# Mutations in a minibinder against a Thiomicrospira YchJ family protein

The target is a YchJ family protein from Thiomicrospira.

Target sequence: MLNSNNSLPKSSKGCACTSGKKYSDCCQPLHNKTQPALTAEALMRSRFSGFCLGLTDYLLKSWCDTTRPNDLDLTDQPNWLKLVIYQTHMGLEKHAIGTVEFGAFYQHGEKLEEMREISQFQRNSNGQWCYLSGEIIS

Starting binder sequence: QREFRFYLSGQTISFPNPNKETAEKIKKILEERRRRALESGNPPGAHYLERVIESFEEAWRRLEEEEAQ

Predicted complex (target, then binder):
Amino acid sequence: MLNSNNSLPKSSKGCACTSGKKYSDCCQPLHNKTQPALTAEALMRSRFSGFCLGLTDYLLKSWCDTTRPNDLDLTDQPNWLKLVIYQTHMGLEKHAIGTVEFGAFYQHGEKLEEMREISQFQRNSNGQWCYLSGEIIS
Amino acid sequence: QREFRFYLSGQTISFPNPNKETAEKIKKILEERRRRALESGNPPGAHYLERVIESFEEAWRRLEEEEAQ
């Protein structure tokens, strides 16, 4: 009988940020710091997948200095299933500020629930995008 | 045997032979965790825990109604 083919890596799984790209081609370079986020949306996607993967250090380091919490406890979070970007304002490579409105979806019991947020982003002193703050609107 | 179930962090939590005292203790723990999430820079977790507490209370109320019959 032929052995099961375990030689292929399972890292080809789609990125948790639900961009449609593989993790290795989407958020992983941001998480391992081989690339900075080029836009506020890219940073936001990397933070969403960071929550999914429990990357507390990455989340704290991608926060703006003025709003970074002293610690971050991810013990109590839902099973995040998908992300939908509804709107962005500014946040492109030539901009200094940006906002992203998104819905983060999770399973709760048999229901699919949505947490909707408007997030604010800006450049830090090194010129890199950082997460400033967010408002949960539903 | 009776089991009480609720959802937390993508898991179904269950325990046998529930009583009101145990349910109140669990609710207090959930409320404290919600407060800590909000204070520790995790408003999404606090928002989620509010939903957990609501569904916990609803499930407990239904169990009590079934036992009253």
């Amino acid at each position: 009988m032929l052995n099961s083919n375990n030689s292929l890596p399972k890292s080809s799984k789609g990125c948790a940020c639900t961009s449609g790209k593989k993790y290795s081609d989407c958020c992983q370079p941001l998480h391992n710091k081989t690339q900075p986020a080029l836009t506020a949306e890219a940073l936001m996607r990397s933070r969403f997948s960071g929550f999914c993967l429990g990357l507390t250090d990455y989340l704290l380091k991608s926060w703006c200095d003025t709003t970074r919490p002293n610690d971050l406890d991810l013990t109590d979070q839902p099973n995040w299933l998908k992300l939908v970007i509804y709107q962005t304002h500014m946040g492109l490579e030539k901009h200094a500020i940006g906002t992203v409105e998104f819905g983060a979806f999770y399973q709760h019991g048999e229901k699919l629930e949505e947490m909707r947020e408007i997030s604010q982003f800006q450049r830090n002193s090194n010129g890199q995008w950082c997460y400033l703050s967010g408002e949960i609107i539903s | 045997q009776r089991e009480f179930r609720f959802y937390l962090s993508g898991q179904t939590i269950s325990f046998p032979n529930p009583n009101k005292e145990t349910a109140e203790k669990i609710k207090k723990i959930l409320e404290e965790r919600r407060r800590r999430a909000l204070e520790s820079g995790n408003p999404p977790g606090a928002h989620y825990l509010e939903r957990v507490i609501e569904s916990f209370e609803e499930a407990w109320r239904r169990l009590e109604e079934e036992e009253a019959q």

All structures and outcomes described here are computed predictions, and none has been verified by measurement.

## Arg33 to Phe and His47 to Asn

Q: Are Arg33 to Phe and His47 to Asn expected to increase the binder's affinity for the target?

A: No; a large decrease is expected. In the starting design, our baseline, Arg33 in helix 1 forms a salt bridge with target Asp76. His47 in helix 2 rests on target Met115 and Ile136 and hydrogen-bonds to the Ser138 backbone. Phenylalanine cannot form that bridge, and asparagine offers less packing surface. The mutant cannot be placed reliably on the target, so either mutation could be responsible.

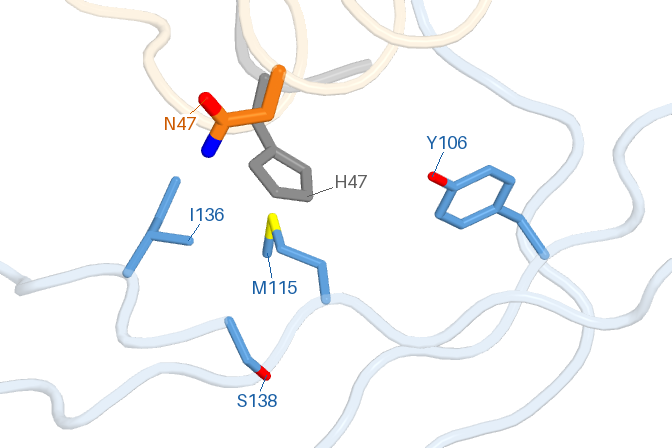
His47 to Asn, overlaid on the earlier pose near target Tyr106, Met115, Ile136 and Ser138, with the old side chain gray, the new one orange and target residues blue. Dashes in these pictures mark polar contacts in a single prediction; the text follows the consensus of the predictions, so the two can differ.

## His47 to Arg

Q: Would His47 to Arg tighten or loosen the predicted grip on the target?

A: Tighten it. Arginine keeps the packing against target Met115 and Ile136 and the hydrogen bond to the Ser138 backbone, so the contacts alone do not explain the gain. Its positive charge may suit the acidic target residues nearby. This mutant becomes the baseline.

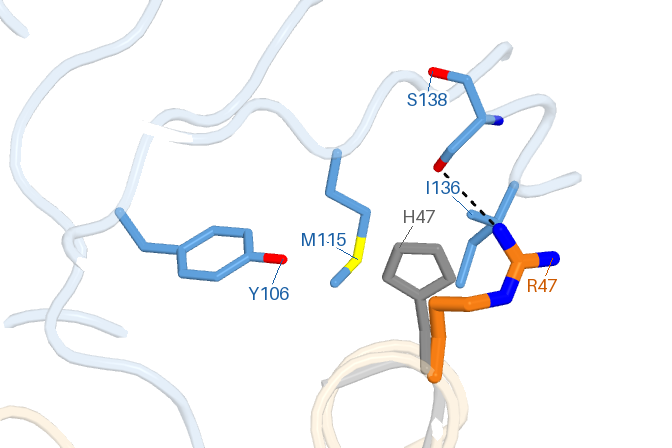
His47 to Arg, with target Tyr106, Met115, Ile136 and Ser138.

## Gly41 to Leu

Q: For predicted binding, is Gly41 to Leu beneficial, detrimental or neutral?

A: Detrimental. Gly41, in the loop between the binder's helices, only grazes target Trp63, Pro69, Asp71 and Leu72. Leucine adds packing against Pro69, so the loss is not evident from the contacts. The loop may need a backbone shape that glycine adopts more easily. The baseline stands.

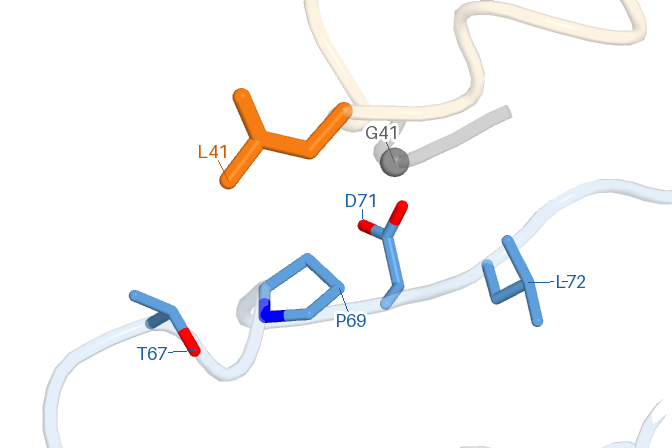
Gly41 to Leu, with target Thr67, Pro69, Asp71 and Leu72.

## Arg36 to Asp and Ser40 to Gly

Q: Are Arg36 to Asp and Ser40 to Gly expected to raise affinity?

A: No; essentially no change is expected. Both sit in helix 1, where Arg36 skims target Asp73 and Ser40 skims Asp71, Leu72 and Asp73. Asp36 makes no lasting contact, Gly40 stays marginal, and binder Ser9 gains a hydrogen bond to the target's Asp76 backbone. These side chains seem to contribute little, and neither mutation is kept.

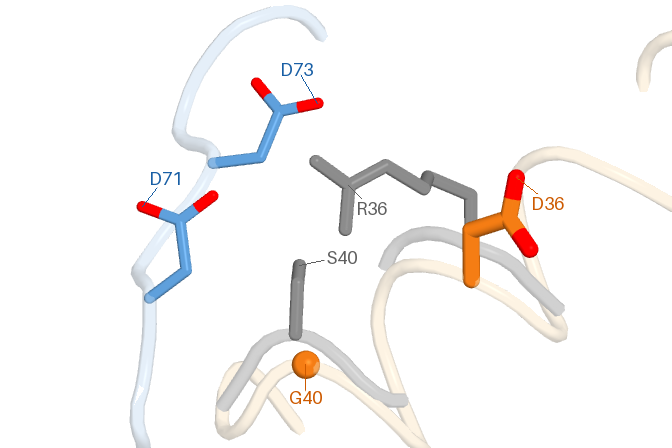
Arg36 to Asp and Ser40 to Gly, with target Asp71 and Asp73.

## Arg33 to Tyr and Pro44 to Ile

Q: Would Arg33 to Tyr with Pro44 to Ile tighten or loosen the modelled grip?

A: Loosen it. Tyr33 still lies against target Asp76 but cannot form the salt bridge. In helix 2, Ile44 keeps proline's contacts with target Trp80 and Ile136 and adds Met115, while binder Asn42 settles against target Leu72. The lost charge pair plausibly outweighs the extra packing, though the mutations are not tested separately. Both are dropped.

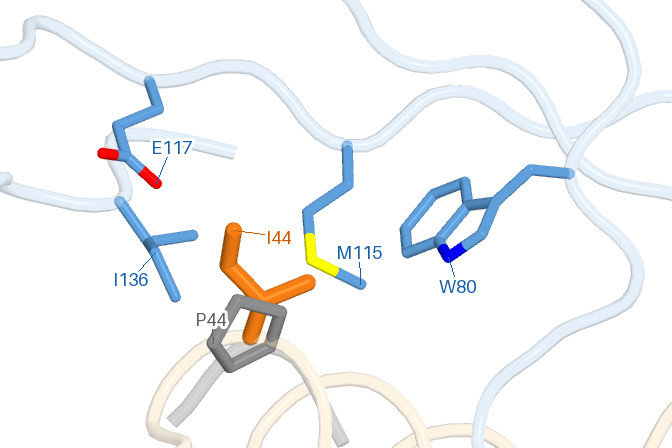
Pro44 to Ile, with target Trp80, Met115, Glu117 and Ile136.

## Arg47 to Lys

Q: Which label fits the predicted effect of Arg47 to Lys: beneficial, detrimental or neutral?

A: Neutral. Lysine also lays its long chain against target Met115 and Ile136, but it lacks the hydrogen bond to the Ser138 backbone. That bond therefore looks dispensable when the packing and positive charge remain. The baseline keeps Arg47.

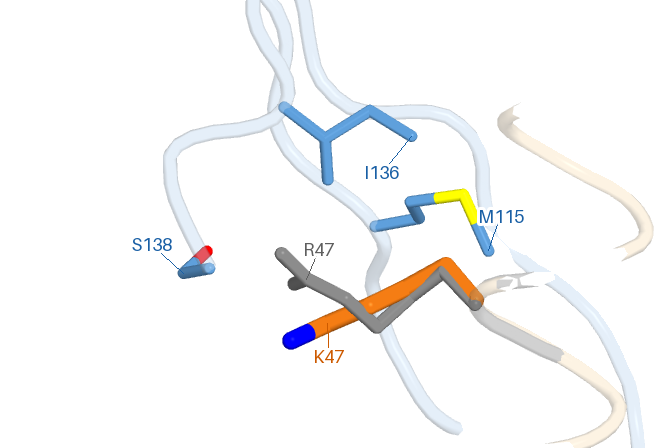
Arg47 to Lys, with target Met115, Ile136 and Ser138.

## Ser40 to Gly and Tyr48 to Val

Q: Are Ser40 to Gly and Tyr48 to Val expected to strengthen binding?

A: No; weaker binding is expected. Position 40 barely meets the target with either residue. Tyr48, in helix 2, spreads across target Gln77, Pro78 and Tyr106, whereas the smaller valine misses Gln77. Binder Asn42 also loses its hydrogen bond to the target's Asp73 backbone, and binder Arg47 slips off target Met115. Since Gly40 appeared in a neutral mutant, losing the aromatic ring is the likelier cause. The baseline is unchanged.

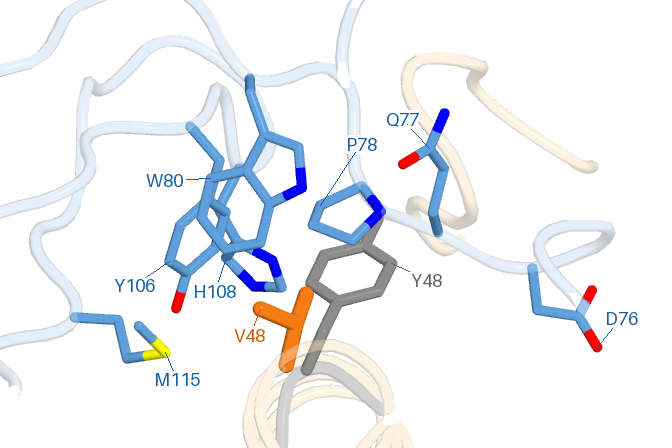
Tyr48 to Val, with target residues including Gln77, Pro78 and Tyr106.

## Arg47 to Glu

Q: Would Arg47 to Glu tighten or loosen the computed grip?

A: Loosen it. Glutamate keeps the packing on target Met115 and Ile136 and loses the bond to the Ser138 backbone. Lysine did the same at no evident cost, which points to charge: a carboxylate is probably unwelcome near target Glu113, Glu114 and Glu135. Arg47 stays.

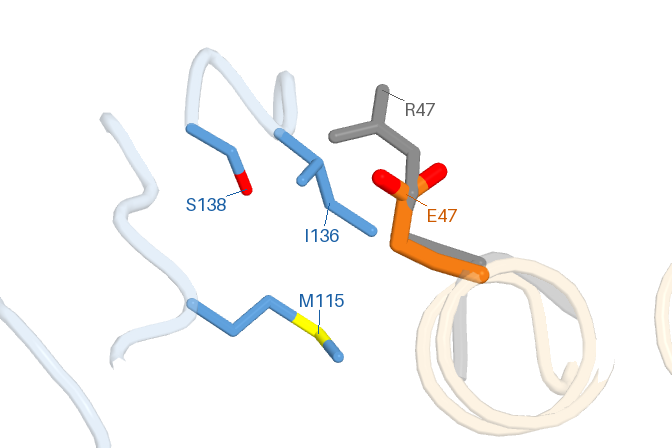
Arg47 to Glu, with target Met115, Ile136 and Ser138.

## Lys27 to Arg

Q: Is Lys27 to Arg predicted to be beneficial, detrimental or neutral?

A: Neutral. Neither side chain makes sustained contact with the target from this position in helix 1, and the charge is preserved. The mutation is not kept.

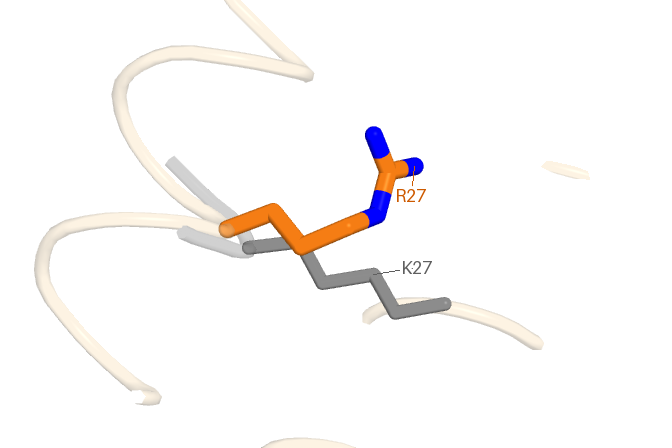
Lys27 to Arg, with no target residue close enough to show.

## Arg51 to Glu and Val52 to Thr

Q: Are Arg51 to Glu and Val52 to Thr expected to increase affinity?

A: No; a decrease is expected. In helix 2, Arg51 leans on target His108 and Glu113 and forms a salt bridge with the latter. Glu51 keeps the His108 contact and hydrogen-bonds to target Tyr106, but gives up the bridge. Thr52 hydrogen-bonds to His108, which valine only brushed, while binder Ser55 loses its own bond to that residue. Binder Tyr48 trades target Gln77 for His108.

Placing a negative charge near Glu113 may cost more than the new bonds return, although either mutation could contribute. Neither is carried forward.

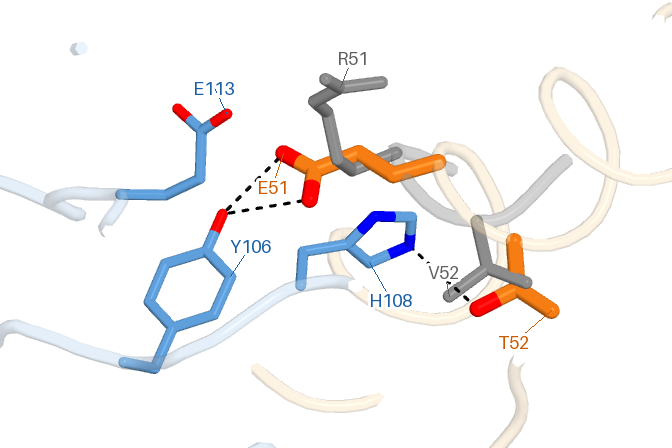
Arg51 to Glu and Val52 to Thr, with target Tyr106, His108 and Glu113.

## Pro44 to Val and Gly45 to Arg

Q: Would Pro44 to Val with Gly45 to Arg tighten or loosen the predicted grip?

A: Tighten it. Near the start of helix 2, Gly45 hardly reaches target Asp76. Arg45 packs against target Asp73 and Asp76, forms salt bridges with both, and hydrogen-bonds to the side chain and backbone of Thr75. Val44 keeps proline's contact with target Trp80 and exchanges Ile136 for Met115. Binder Tyr48 now rests on Asp76, while binder Arg33 loses its packing there but keeps its bridge.

Arginine's fit to this acidic loop is an attractive explanation, but valine's share is unknown. The double mutant becomes the baseline.

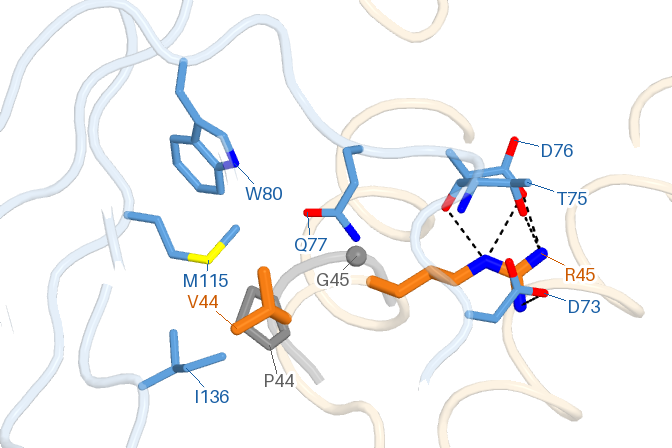
Pro44 to Val and Gly45 to Arg, with target residues including Asp73, Thr75, Asp76, Trp80 and Met115.

## Tyr7 to Phe and Arg33 to Trp

Q: For modelled binding, are Tyr7 to Phe and Arg33 to Trp together beneficial, detrimental or neutral?

A: Strongly detrimental. Phe7, in strand 1, retains tyrosine's contact with target Gly109 and adds His108. Trp33, however, replaces the salt bridge to target Asp76 with a glancing touch. Binder Arg45 also loses its bridge and packing with Asp76 and its bond to the side chain of target Thr75. Binder Ser9 gains packing and a backbone hydrogen bond at Asp76, but the likeliest reading is that the disrupted charge network matters more. Both mutations are discarded.

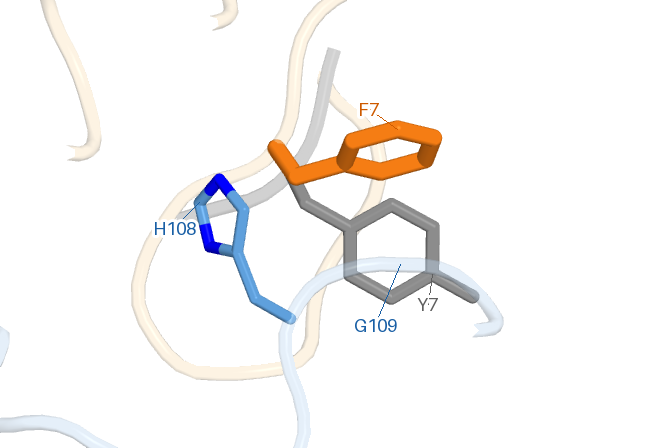
Tyr7 to Phe, with target His108 and Gly109.

## Pro43 to Lys and Arg47 to Tyr

Q: Are Pro43 to Lys and Arg47 to Tyr expected to raise affinity?

A: Yes, an increase is expected. Pro43, at the start of helix 2, only brushes target Ile136, whereas Lys43 hydrogen-bonds to the target's Gly134 backbone. Tyr47 gives up the Ser138 bond but keeps target Met115 and Ile136, adds packing and a hydrogen bond with Tyr106, and bonds to the Glu114 backbone. Binder Tyr48 also gains contact with target His108.

A ring tipped with a hydroxyl seems well suited to this partly hydrophobic, partly polar patch, so position 47 need not be positive. The credit cannot be divided between the mutations, and both enter the baseline.

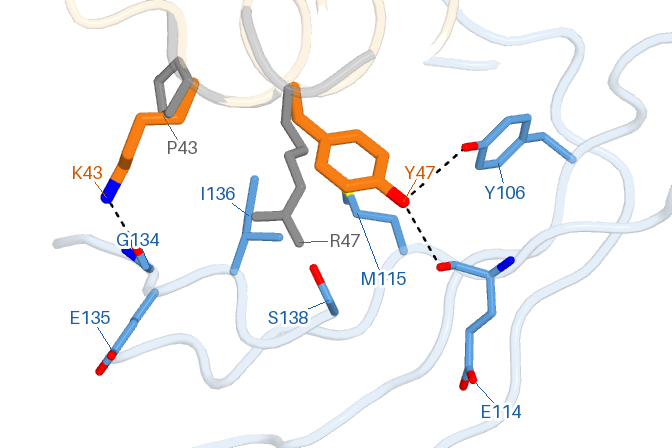
Pro43 to Lys and Arg47 to Tyr, with target residues including Tyr106, Glu114, Met115, Gly134 and Ile136.

## Asn19 to Asp

Q: Would Asn19 to Asp tighten or loosen the modelled grip?

A: Neither, likely. This binder loop position makes no persistent target contact with either residue, so the added charge presumably has little to act on. Asn19 stays.

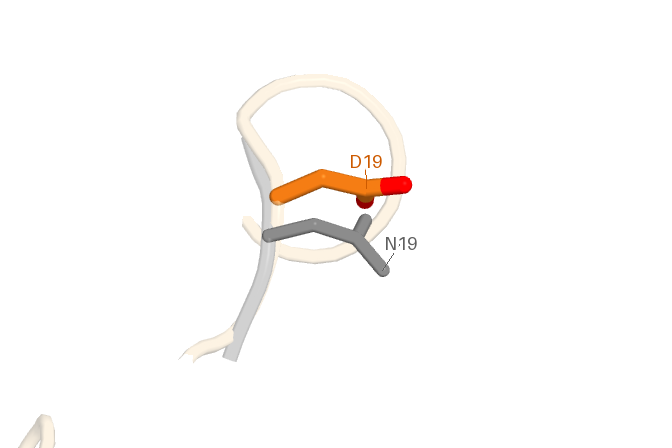
Asn19 to Asp, with no target residue near enough to draw.

## Arg51 to Lys

Q: Which label fits the predicted effect of Arg51 to Lys: beneficial, detrimental or neutral?

A: Neutral. In the current baseline, Arg51 no longer forms its salt bridge and only grazes target Tyr106, His108 and Glu113. Lysine grazes Tyr106 and His108 and keeps the positive charge, so little appears to be at stake. The baseline retains arginine.

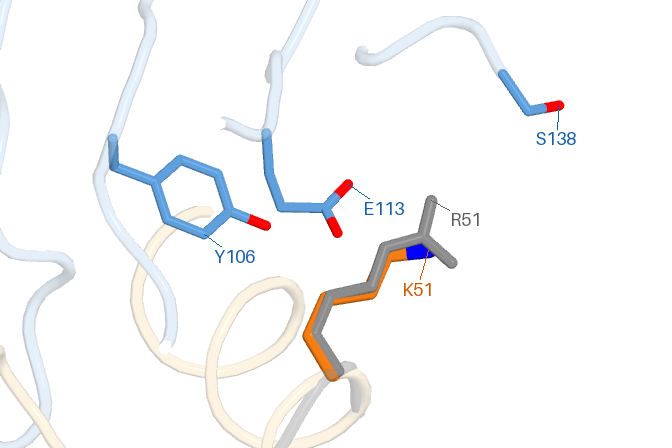
Arg51 to Lys, with target Tyr106, Glu113 and Ser138.

## Ile29 to Glu

Q: Is Ile29 to Glu expected to strengthen binding?

A: No; little change is expected. The chemistry shifts from hydrophobic to charged, but neither residue engages the target consistently from this spot in helix 1. The mutation is not adopted.

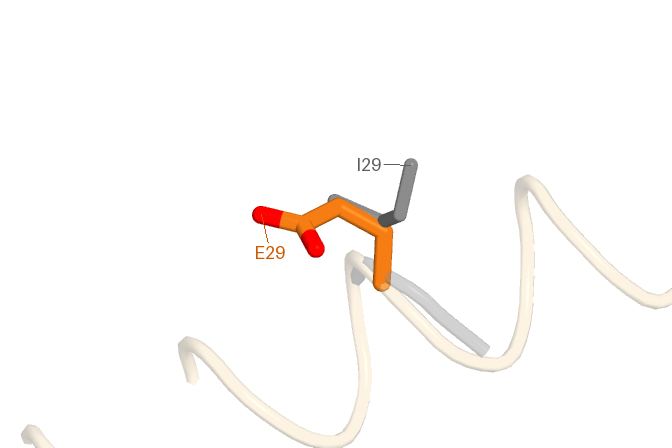
Ile29 to Glu, with no target residue within drawing range.

## Tyr7 to Asn and Ser9 to Leu

Q: Would Tyr7 to Asn with Ser9 to Leu tighten or loosen the computed grip?

A: Loosen it greatly. Asn7 still meets target Gly109 and adds a backbone hydrogen bond to His108. In the adjoining binder loop, Ser9 hydrogen-bonds to the target's Gln77 backbone. Leucine has no hydroxyl to do so and merely skims the surrounding residues. Binder Tyr48 loses target His108, while binder Asn42 gains Leu72. The missing serine bond, the missing aromatic ring or both may be responsible. The baseline stands.

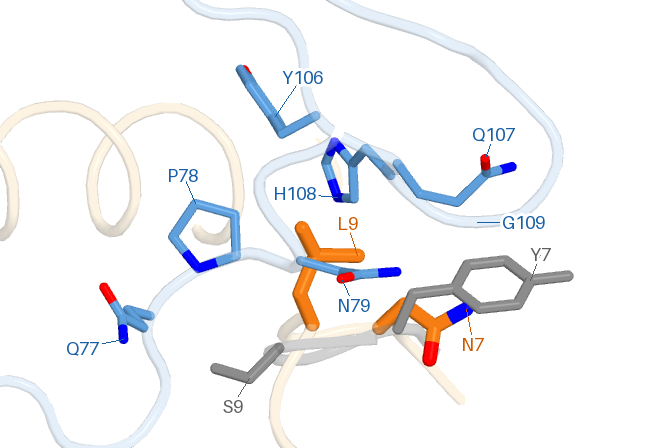
Tyr7 to Asn and Ser9 to Leu, with target residues including Gln77, Pro78, His108 and Gly109.

## The best design

The best design carries Pro43 to Lys, Pro44 to Val, Gly45 to Arg and His47 to Tyr, the last by way of arginine. It is predicted to bind far better than the starting design, with a confidently modelled interface.

Final binder sequence: QREFRFYLSGQTISFPNPNKETAEKIKKILEERRRRALESGNKVRAYYLERVIESFEEAWRRLEEEEAQ

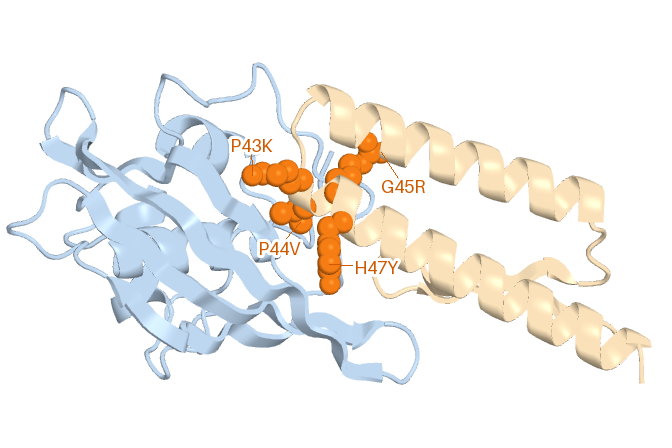
The whole final complex, with the target pale blue, the binder pale orange and the side chains that differ from the start shown as orange spheres.

## What this target wants from a binder

The predictions favor positive charge facing the target's acidic loop. Binder Arg45 pairs with target Asp73 and Asp76, and binder Arg33 also pairs with Asp76. Every mutant with an aromatic residue at position 33 fares worse, though each carries another mutation too.

Along binder helix 2, the predictions favor large side chains that combine packing with polar character. Tyr47 covers target Tyr106, Met115 and Ile136, and Tyr48 spans target Asp76 to Pro78, Tyr106 and His108. Valine at binder position 44 supplies a small hydrophobic contact with target Trp80 and Met115, and Leu49 rests on target Asp76.

Around these, the favored design places hydrogen bonds from binder Ser9, Asn42 and Lys43 to the target backbone, and from binder Ser55 to target His108. It also keeps binder Tyr7 against target Gly109.

The predictions argue against glutamate at binder position 47 and leucine at 41. Less firmly, because the evidence comes from double mutants, they argue against negative charge at 51, a small residue at 48, and replacing the Tyr7 and Ser9 pair. Binder positions 19, 27, 29, 36 and 40 appear to tolerate the mutations tried, but offer no predicted gain from them.